# Side-chain changes in a nanobody designed against a NigD-like protein

The starting design was a 121-residue nanobody (VHH), modelled against the strands and adjoining loops of a NigD-like C-terminal beta sandwich domain-containing protein from Muribaculaceae.

Target sequence: MSLSSAIKYRLAASAVVLLSLCSCGEDGVDGPVEMTCTDLVTFAGNVGERATFTFQKMDDSPEITLTAQSALASDDIEAGTRLLISYIPEGNQAYVSGPVTLLGGRVVTQSAITTEWRDEYDAWDKDKVYVYSAWRTGSYLNVHVRLTYSSEPRIFCLAADPATLDSAWPDVYLVHVIDGDVDNHDRAYYASFDISEVWSRPSTEGIRLHVANSNLDKQIFTFAKGL

Starting nanobody: QVQLQESGGGLVQPGGSLRLSCAASGFDEDPYYMSWVRQAPGEGREWVSVINMDIGFKYYVDSVKGRFTIARDNVKNTLYLLMDSLKSDDTAVYYCAKNTLDDGGLLLRYWGQGTQVTVSS

Predicted structure:
């Protein structure tokens, strides 16, 4: 495992979840032959024959605009959609706006933070998650987790405790509840939650994220509003 | 466990064609992307082509553009590389490879055993 990968996993396992936005690198004997990057981005629409994506590396970092080699042809992917993309930066420099060779992408689980508490959220901690990382980019709270595989319905969303919305540090819960039978293995998922309804409030100085997790010493992680 | 098995390699004359196949099996139902990587004698590994069906993107290294076509049959869970107008410089072992989301990086974690392509007059 490369140093950047080890740092990501160790910090996620033992401390405040580190913001690890891009896995750019050339790894050992069986790794990629060129620099490749993987980032959660927003599809910003096609400009001519080229798809464009925007993202911030972390927190309130400057926005980066990536331009792919071709347009997205899918009718189901609209501007504003959050995707995990993998790409080779032209010019071999990560985190710089410009053209990229897109290798792949996946629409990730995404929703806006809920500020109305529903009864089913009371079981928010029933089905624990394995946390690789959680990080904020602008008005998004992003997670990389493993979830128990199930063909049954599940709730997976971000919900704020309404009683805390006017406080300096609203309490926010990663709700994960599987309804029914589960499999004996798990799968990796990325998800991206629009937290602007909470984050934009004048009272908000940050959030306390509650995660019922199977692998970290802490269940509460803080994200401070900067500047 | 994901398993990848290549086939379709062989000896072919310059200008000829081959179709490589890669059968994928196992419980990784939603591959992030799949790729063909080649290694010529005494050379490093080179990306040849990549496909991701979720958003419809394909990649080809410049030396094969217009000559090679990557395709995937989702029903058969099989990856193809159609190679036309073959040149001696295409002589290599061709590997099928697949990525994972588990560590957040782009690692080619699953590789087939490779299939030899030899272009020789």
């Amino acid at each position: 495992m490369s140093l950047s990968s080890a740092i990501k996993y160790r910090l996620a396992a033992s401390a405040v979840v580190l913001l690890s936005l891009c896995s750019c690198g050339e790894d050992g004997v069986d790794g990629p032959v060129e620099m490749t990057c993987t980032d959660l981005v927003t599809f910003a629409g096609n400009v001519g024959e080229r798809a464009t994506f925007t993202f911030q590396k972390m927190d309130d970092s400057p926005e980066i605009t990536l331009t792919a080699q071709s347009a997205l042809a899918s009718d189901d992917i609209e501007a504003g959609t959050r995707l995990l993309i993998s790409y080779i930066p032209e010019g071999n420099q990560a985190y710089v706006s410009g053209p990229v060779t897109l290798l792949g992408g996946r629409v990730v689980t995404q929703s806006a933070i809920t500020t109305e508490w529903r009864d089913e959220y009371d079981a928010w901690d029933k089905d624990k998650v394995y946390v690789y990382s959680a990080w904020r980019t602008g008005s998004y709270l992003n997670v990389h987790v493993r979830l128990t595989y199930s063909s049954e319905p599940r709730i997976f969303c971000l919900a704020a405790d309404p009683a805390t919305l006017d406080s300096a540090w609203p309490d926010v819960y990663l709700v994960h509840v599987i309804d029914g039978d589960v499999d004996n293995h798990d799968r990796a998922y990325y998800a991206s939650f629009d937290i602007s309804e909470v984050w934009s409030r004048p009272s908000t100085e940050g959030i306390r994220l509650h995660v019922a997790n199977s692998n970290l010493d802490k269940q509460i992680f803080t994200f401070a509003k900067g500047l | 466990q994901v398993q990848l098995q290549e086939s379709g390699g062989g000896l072919v004359q310059p200008g000829g064609s081959l179709r490589l196949s890669c059968a994928a099996s196992g419980f990784d139902e939603d591959p992030y992307y799949m790729s063909w990587v080649r290694q010529a004698p005494g050379e490093g590994r080179e990306w040849v082509s990549v496909i991701n069906m979720d958003i419809g993107f394909k990649y080809y290294v410049d030396s094969v553009k217009g000559r090679f076509t990557i395709a995937r049959d989702n029903v058969k869970n099989t990856l193809y590389l159609l190679m036309d107008s073959l040149k001696s410089d295409d002589t290599a072992v061709y590997y099928c490879a697949k990525n994972t989301l588990d560590d957040g990086g782009l690692l080619l974690r699953y590789w087939g055993q490779g299939t030899q392509v030899t272009v020789s007059s």

Numbering is sequential along each chain and follows no antibody scheme. From the binder's CDR1 loop, Tyr32 lay against target Leu84, Ser86, Gly105 and Arg106. In CDR2, Ile55 and Phe57 shared a hydrophobic patch around target Leu72 and Leu102, while CDR3 reached target His144, Ala188 and Tyr190.

All structures and outcomes came from computational prediction and scoring of the interface, and none was confirmed by experiment. Each variant changed the current lead, the highest-ranking nanobody at that point.

## Tyrosine in place of Phe57

With tyrosine in place of Phe57 in CDR2, the variant ranked higher than the starting design and became the current lead. The ring stayed against target Ser70, Leu72 and Leu102 but left Ala68, Gln69 and Ala71. As the pose shifted, the backbones of binder Gly56 and Lys58 gained hydrogen bonds to target Ala73 and Ser70, respectively. The added hydroxyl showed no bond of its own, so the benefit may have come from reseating the loop.

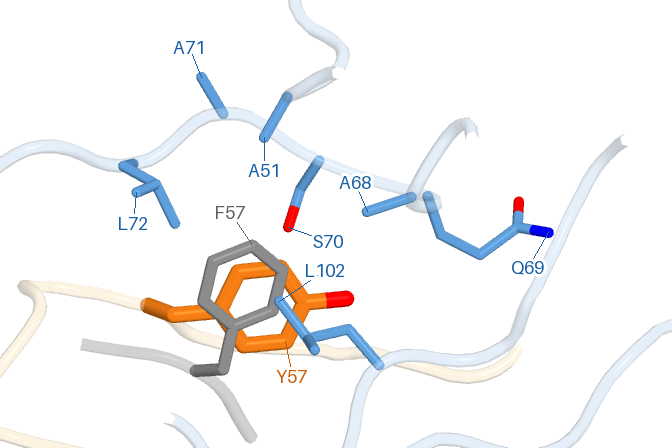
Tyrosine (orange) in place of Phe57 (gray), with target residues including Ser70, Leu72 and Leu102 in blue. Only one of the repeated predictions is pictured each time, with dashes for its possible hydrogen bonds; some don't hold up in repeat predictions, and the text doesn't count them.

## Leucine in place of Tyr59

Leucine in place of Tyr59 in CDR2 was predicted to impair binding severely and was discarded. The tyrosine had rested on target Gln69 and Thr101, whereas the variant could not be placed reliably. A broad ring may suit this polar edge better than a branched aliphatic group.

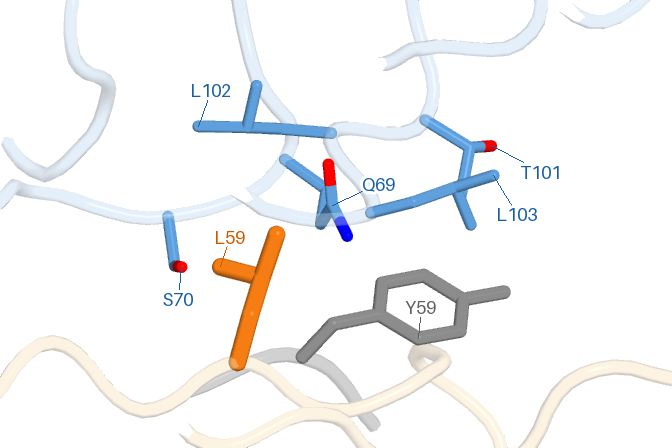
Leucine in place of Tyr59, shown with target Gln69, Thr101 and Leu103.

## Isoleucine in place of Tyr57 and phenylalanine in place of Asp103

The variant with isoleucine in place of Tyr57 (CDR2) and phenylalanine in place of Asp103 (CDR3) underperformed the current lead in silico, and neither change was kept. Ile57 still met target Leu72 and Leu102 but lost Ser70, and the backbone bonds from binder Gly56 and Lys58 disappeared. Where Asp103 had only grazed the target, Phe103 lay against target Tyr132, Arg146 and Asp186 through Ala188, with backbone hydrogen bonds to Tyr132 and His144. The CDR2 losses may have outweighed these gains, although the two effects were not separated.

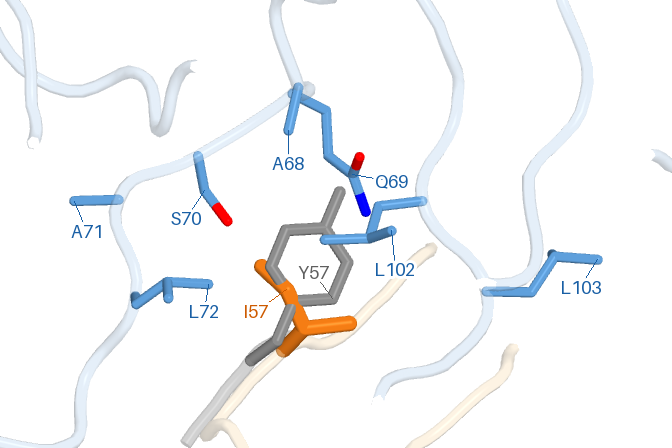
Isoleucine in place of Tyr57, shown with target Ser70, Leu72 and Leu102.

## Leucine in place of Tyr33

Leucine in place of Tyr33 in CDR1 left the ranking about the same and was not adopted. The tyrosine had touched target Leu103 and Gly104, and leucine reached only the latter. In the shifted pose, binder Glu29 gained salt bridges to target Arg106 and Arg187, while binder Arg109 lost one to target Asp27, possibly an even exchange.

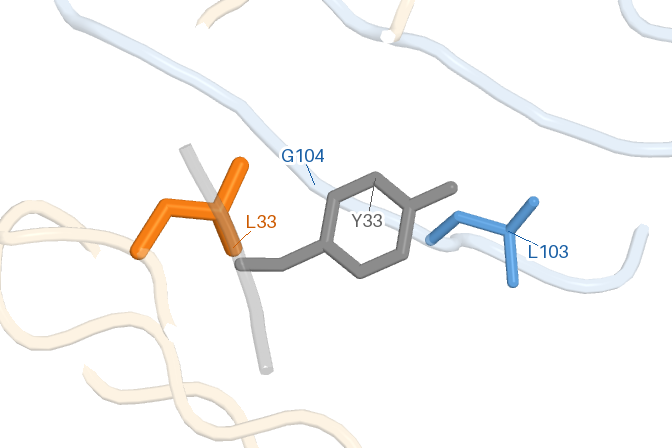
Leucine in place of Tyr33, shown with target Leu103 and Gly104.

## Histidine in place of Gly105

With histidine in place of Gly105 in the binder's CDR3, the variant ranked lower and was set aside. Glycine had skimmed target His144 and Tyr190, but histidine found no stable partner. The contacts did not clearly explain the decline; the loop may have needed glycine's small size or backbone freedom.

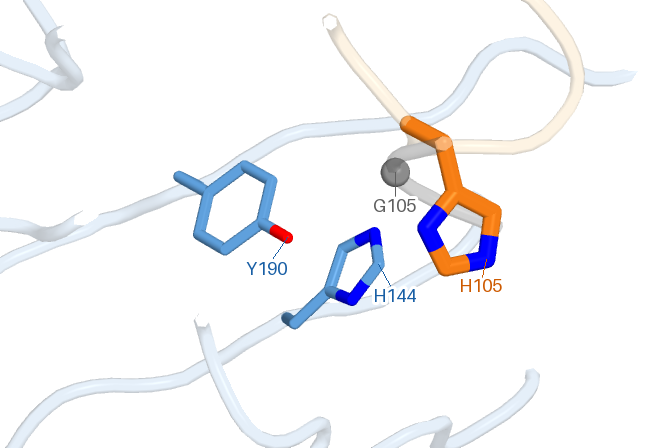
Histidine in place of binder Gly105, shown with target His144 and Tyr190.

## Glycine in place of Tyr33

The variant carrying glycine in place of Tyr33 in CDR1 outperformed the current lead in silico and replaced it. The position gave up its contacts with target Leu103 and Gly104. Elsewhere, binder Tyr32 regained target Leu84, framework Gln39 hydrogen-bonded to the backbone of target Asp30, and framework Arg45 formed a salt bridge with target Asp27. Since leucine had been neutral here, removing the side chain entirely may have supplied room or flexibility that trimming it did not.

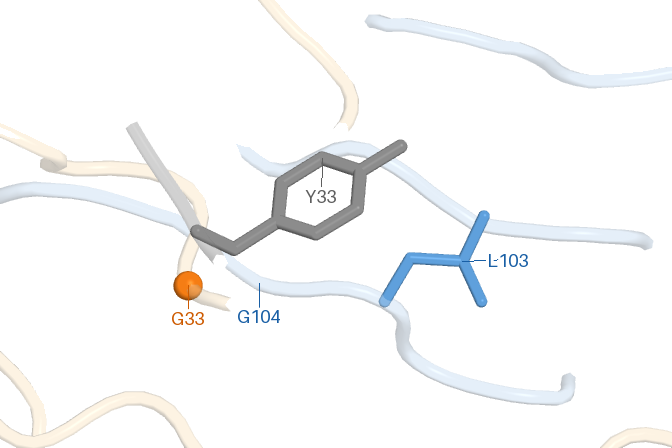
Glycine in place of Tyr33, shown with target Leu103 and Gly104.

## Phenylalanine in place of Tyr32 and isoleucine in place of Asn52

Together, phenylalanine in place of Tyr32 (CDR1) and isoleucine in place of Asn52 (CDR2) were predicted to improve binding, and both were carried forward. Phe32 kept target Leu84, Ser86 and Gly105, added Ile85, Gly104 and Arg106, and made a backbone-to-backbone hydrogen bond with target Gly105. Asn52 had touched only target Gly104, whereas Ile52 covered the target strand from Leu102 to Gly105. Binder Tyr57 also gained hydrogen bonds to the target backbone at Gln69 and Ser70.

Glycines leave a strand's face exposed, so nonpolar side chains plausibly fitted closely over this leucine-flanked stretch. Neither change could be credited alone.

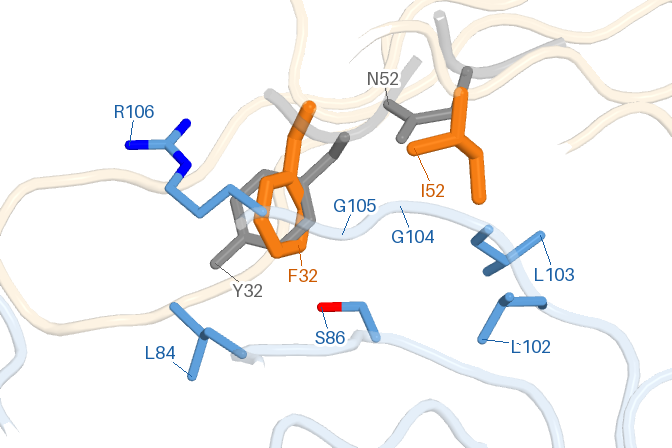
Phenylalanine in place of Tyr32 and isoleucine in place of Asn52, shown with target Leu84, Ser86 and Leu102 through Arg106.

## Arginine in place of Leu108

Arginine in place of Leu108 in CDR3 had little predicted effect on binding and was not kept. Neither side chain engaged the target consistently, which probably explained why the added charge was tolerated.

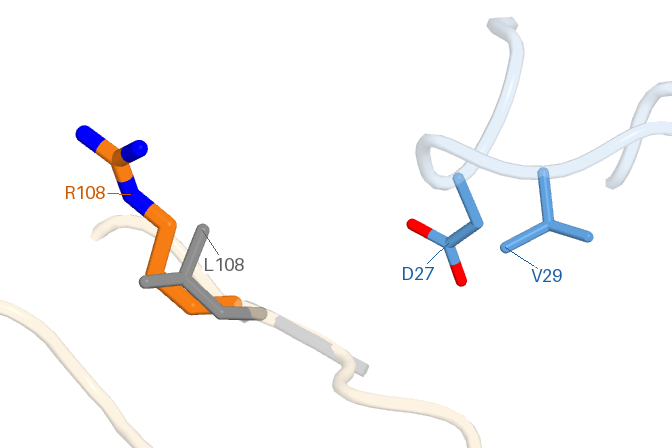
Arginine in place of Leu108, shown with target Asp27 and Val29.

## Glutamine in place of Gly56

A variant with glutamine in place of Gly56 in CDR2 ranked about level with the current lead, which was retained. The backbone hydrogen bond to target Ala73 survived, and the new side chain leaned on target Ala73 and Ser74. The backbone interaction, available to either residue, appeared to matter more than the extra surface.

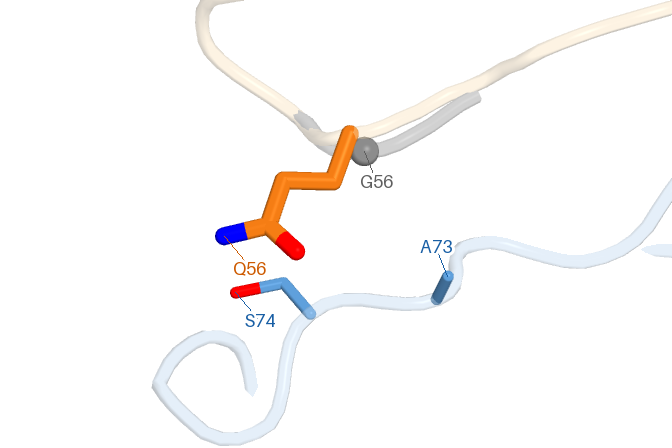
Glutamine in place of Gly56, shown with target Ala73 and Ser74.

## Phenylalanine in place of Gly104

The ranking hardly moved with phenylalanine in place of Gly104 in the binder's CDR3, and the change was dropped. Glycine had brushed target Tyr132, His144 and Tyr190, and the new ring settled against Tyr132. This aromatic pairing apparently offered no net advantage.

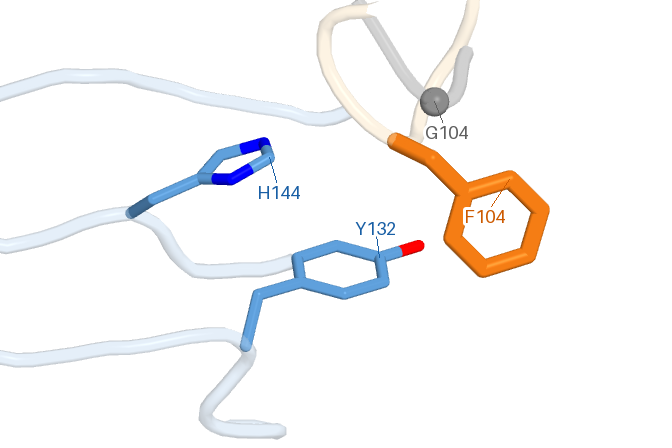
Phenylalanine in place of binder Gly104, shown with target Tyr132 and His144.

## Tyrosine in place of Leu107 and methionine in place of Tyr110

Tyrosine in place of Leu107 and methionine in place of Tyr110, both in CDR3, were jointly neutral in silico and were not adopted. Tyr107 covered target Thr36 and Ser86 as leucine had, and neither residue at binder position 110 held a lasting contact. A new hydrogen bond from binder Arg109 to target Thr36 brought no evident benefit.

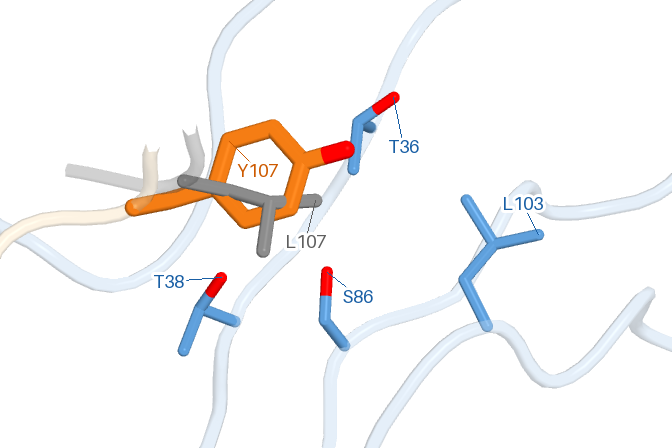
Tyrosine in place of Leu107, shown with target Thr36, Thr38, Ser86 and Leu103.

## Asparagine in place of Tyr57

With asparagine in place of Tyr57 in CDR2, the variant ranked far lower, so tyrosine stayed. Asparagine hydrogen-bonded to target Ser70 and the backbones of Ala71 and Ala73. It still touched target Leu72 but lost the ring's packing against Ala68, Ser70 and Leu102, and binder Gly56 lost its bond to target Ala73. Polar bonds from a short side chain seemingly could not replace a ring spanning this partly hydrophobic patch.

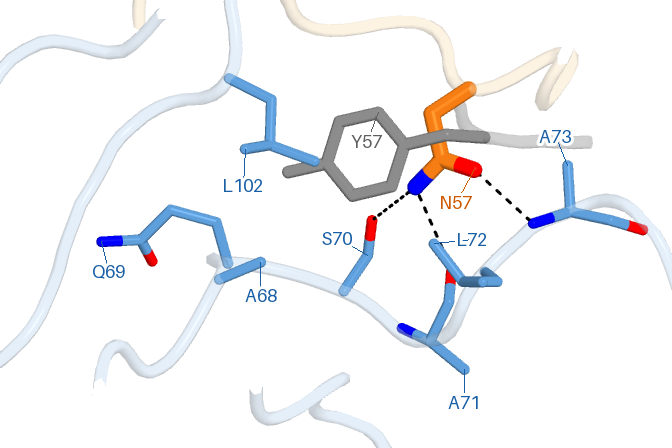
Asparagine in place of Tyr57, shown with target Ala68 through Ala73 and Leu102.

## Leucine in place of Phe32 and isoleucine in place of Val50

Combining leucine in place of Phe32 (CDR1) with isoleucine in place of Val50 (CDR2) left predicted binding about the same, and the current lead stood. Leu32 held target Gly104 through Arg106, including the backbone bond, but no longer reached Leu84 through Ser86. Ile50 rested on target Leu103, which valine had scarcely reached. A loss at one position may have offset a gain at the other.

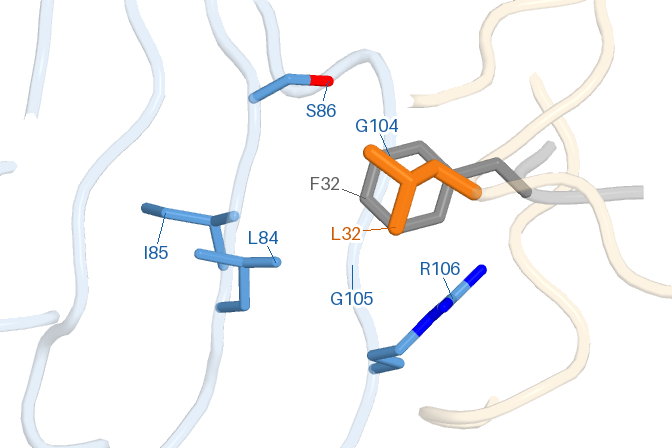
Leucine in place of Phe32, shown with target Leu84 through Ser86 and Gly104 through Arg106.

## Glutamate in place of Asp103 and phenylalanine in place of Tyr110

The CDR3 variant with glutamate in place of Asp103 and phenylalanine in place of Tyr110 performed much like the current lead in silico and was not kept. Glu103 preserved the backbone bond to target His144 and exchanged contact with target Ala188 for a hydrogen bond to Tyr132 and a salt bridge to Arg146. Binder position 110 remained disengaged. Such polar pairs compete with water, which may have limited their value.

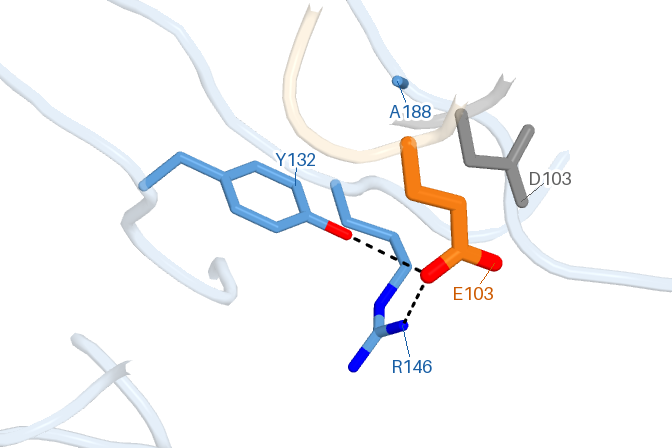
Glutamate in place of Asp103, shown with target Tyr132, Arg146 and Ala188.

## Valine in place of Leu106

Valine in place of Leu106 in CDR3 gave a similar ranking and was not carried forward. Leucine had no persistent partner in the current lead, while valine touched target Leu21, outside the main site and apparently to little effect.

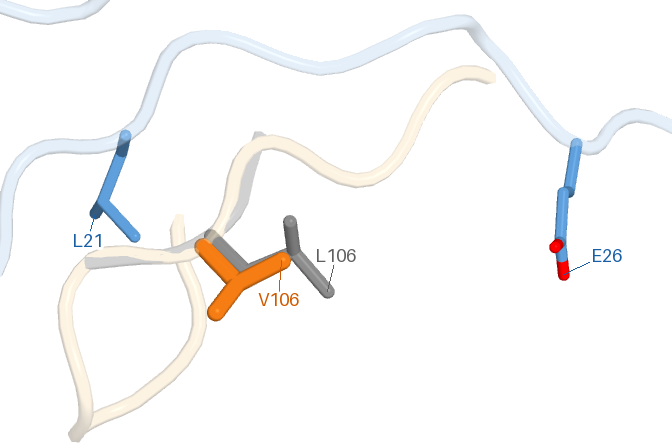
Valine in place of Leu106, shown with target Leu21 and Glu26.

## Tyrosine in place of Asp103

Tyrosine in place of Asp103 in CDR3 was predicted neither to improve nor to impair binding appreciably, and aspartate was retained. Tyrosine kept the contacts with target His144 and Ala188, lay against Arg146 and hydrogen-bonded to the backbone of Asp186. Aspartate, glutamate and tyrosine all bonded to target His144 through their backbone, which may explain their similar outcomes.

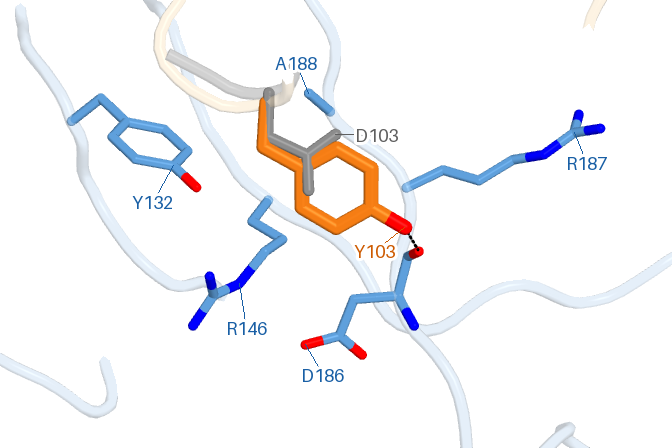
Tyrosine in place of Asp103, shown with target Arg146, Asp186 and Ala188.

## The final design and what the predictions favor

The best design overall combined phenylalanine in place of Tyr32, glycine in place of Tyr33, isoleucine in place of Asn52 and tyrosine in place of Phe57. It ranked far higher than the starting design, and its interface was predicted with confidence.

Final nanobody: QVQLQESGGGLVQPGGSLRLSCAASGFDEDPFGMSWVRQAPGEGREWVSVIIMDIGYKYYVDSVKGRFTIARDNVKNTLYLLMDSLKSDDTAVYYCAKNTLDDGGLLLRYWGQGTQVTVSS

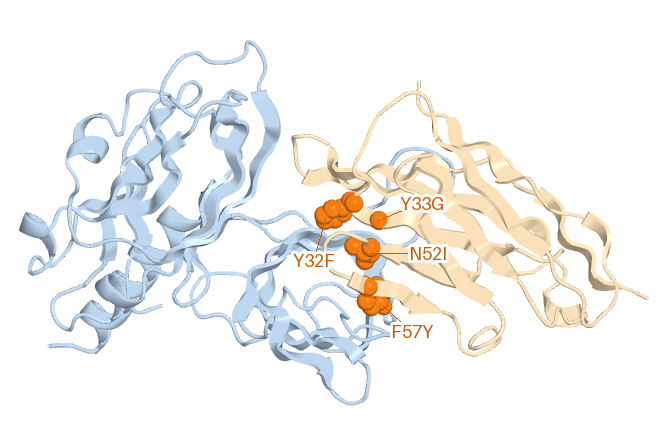
The final complex, with the target in pale blue, the binder in pale orange and the side chains that differ from the start as orange spheres.

The predictions favor nonpolar cover over the target strand from Leu102 to Gly105, supplied here by binder Phe32 and Ile52, introduced as a pair, with glycine at position 33. They also favor tyrosine at binder position 57, where it can both cover target Leu72 and Leu102 and hydrogen-bond to the nearby loop. Binder Ile55, Tyr59 and the backbones of residues 56 and 58 completed that part of the interface.

CDR3 tolerated varied side chains, but extra contacts around target Tyr132 and Arg146 brought no predicted gain. The predictions argue against histidine at binder position 105 and, most strongly, against giving up the CDR2 rings for asparagine at position 57 or leucine at position 59.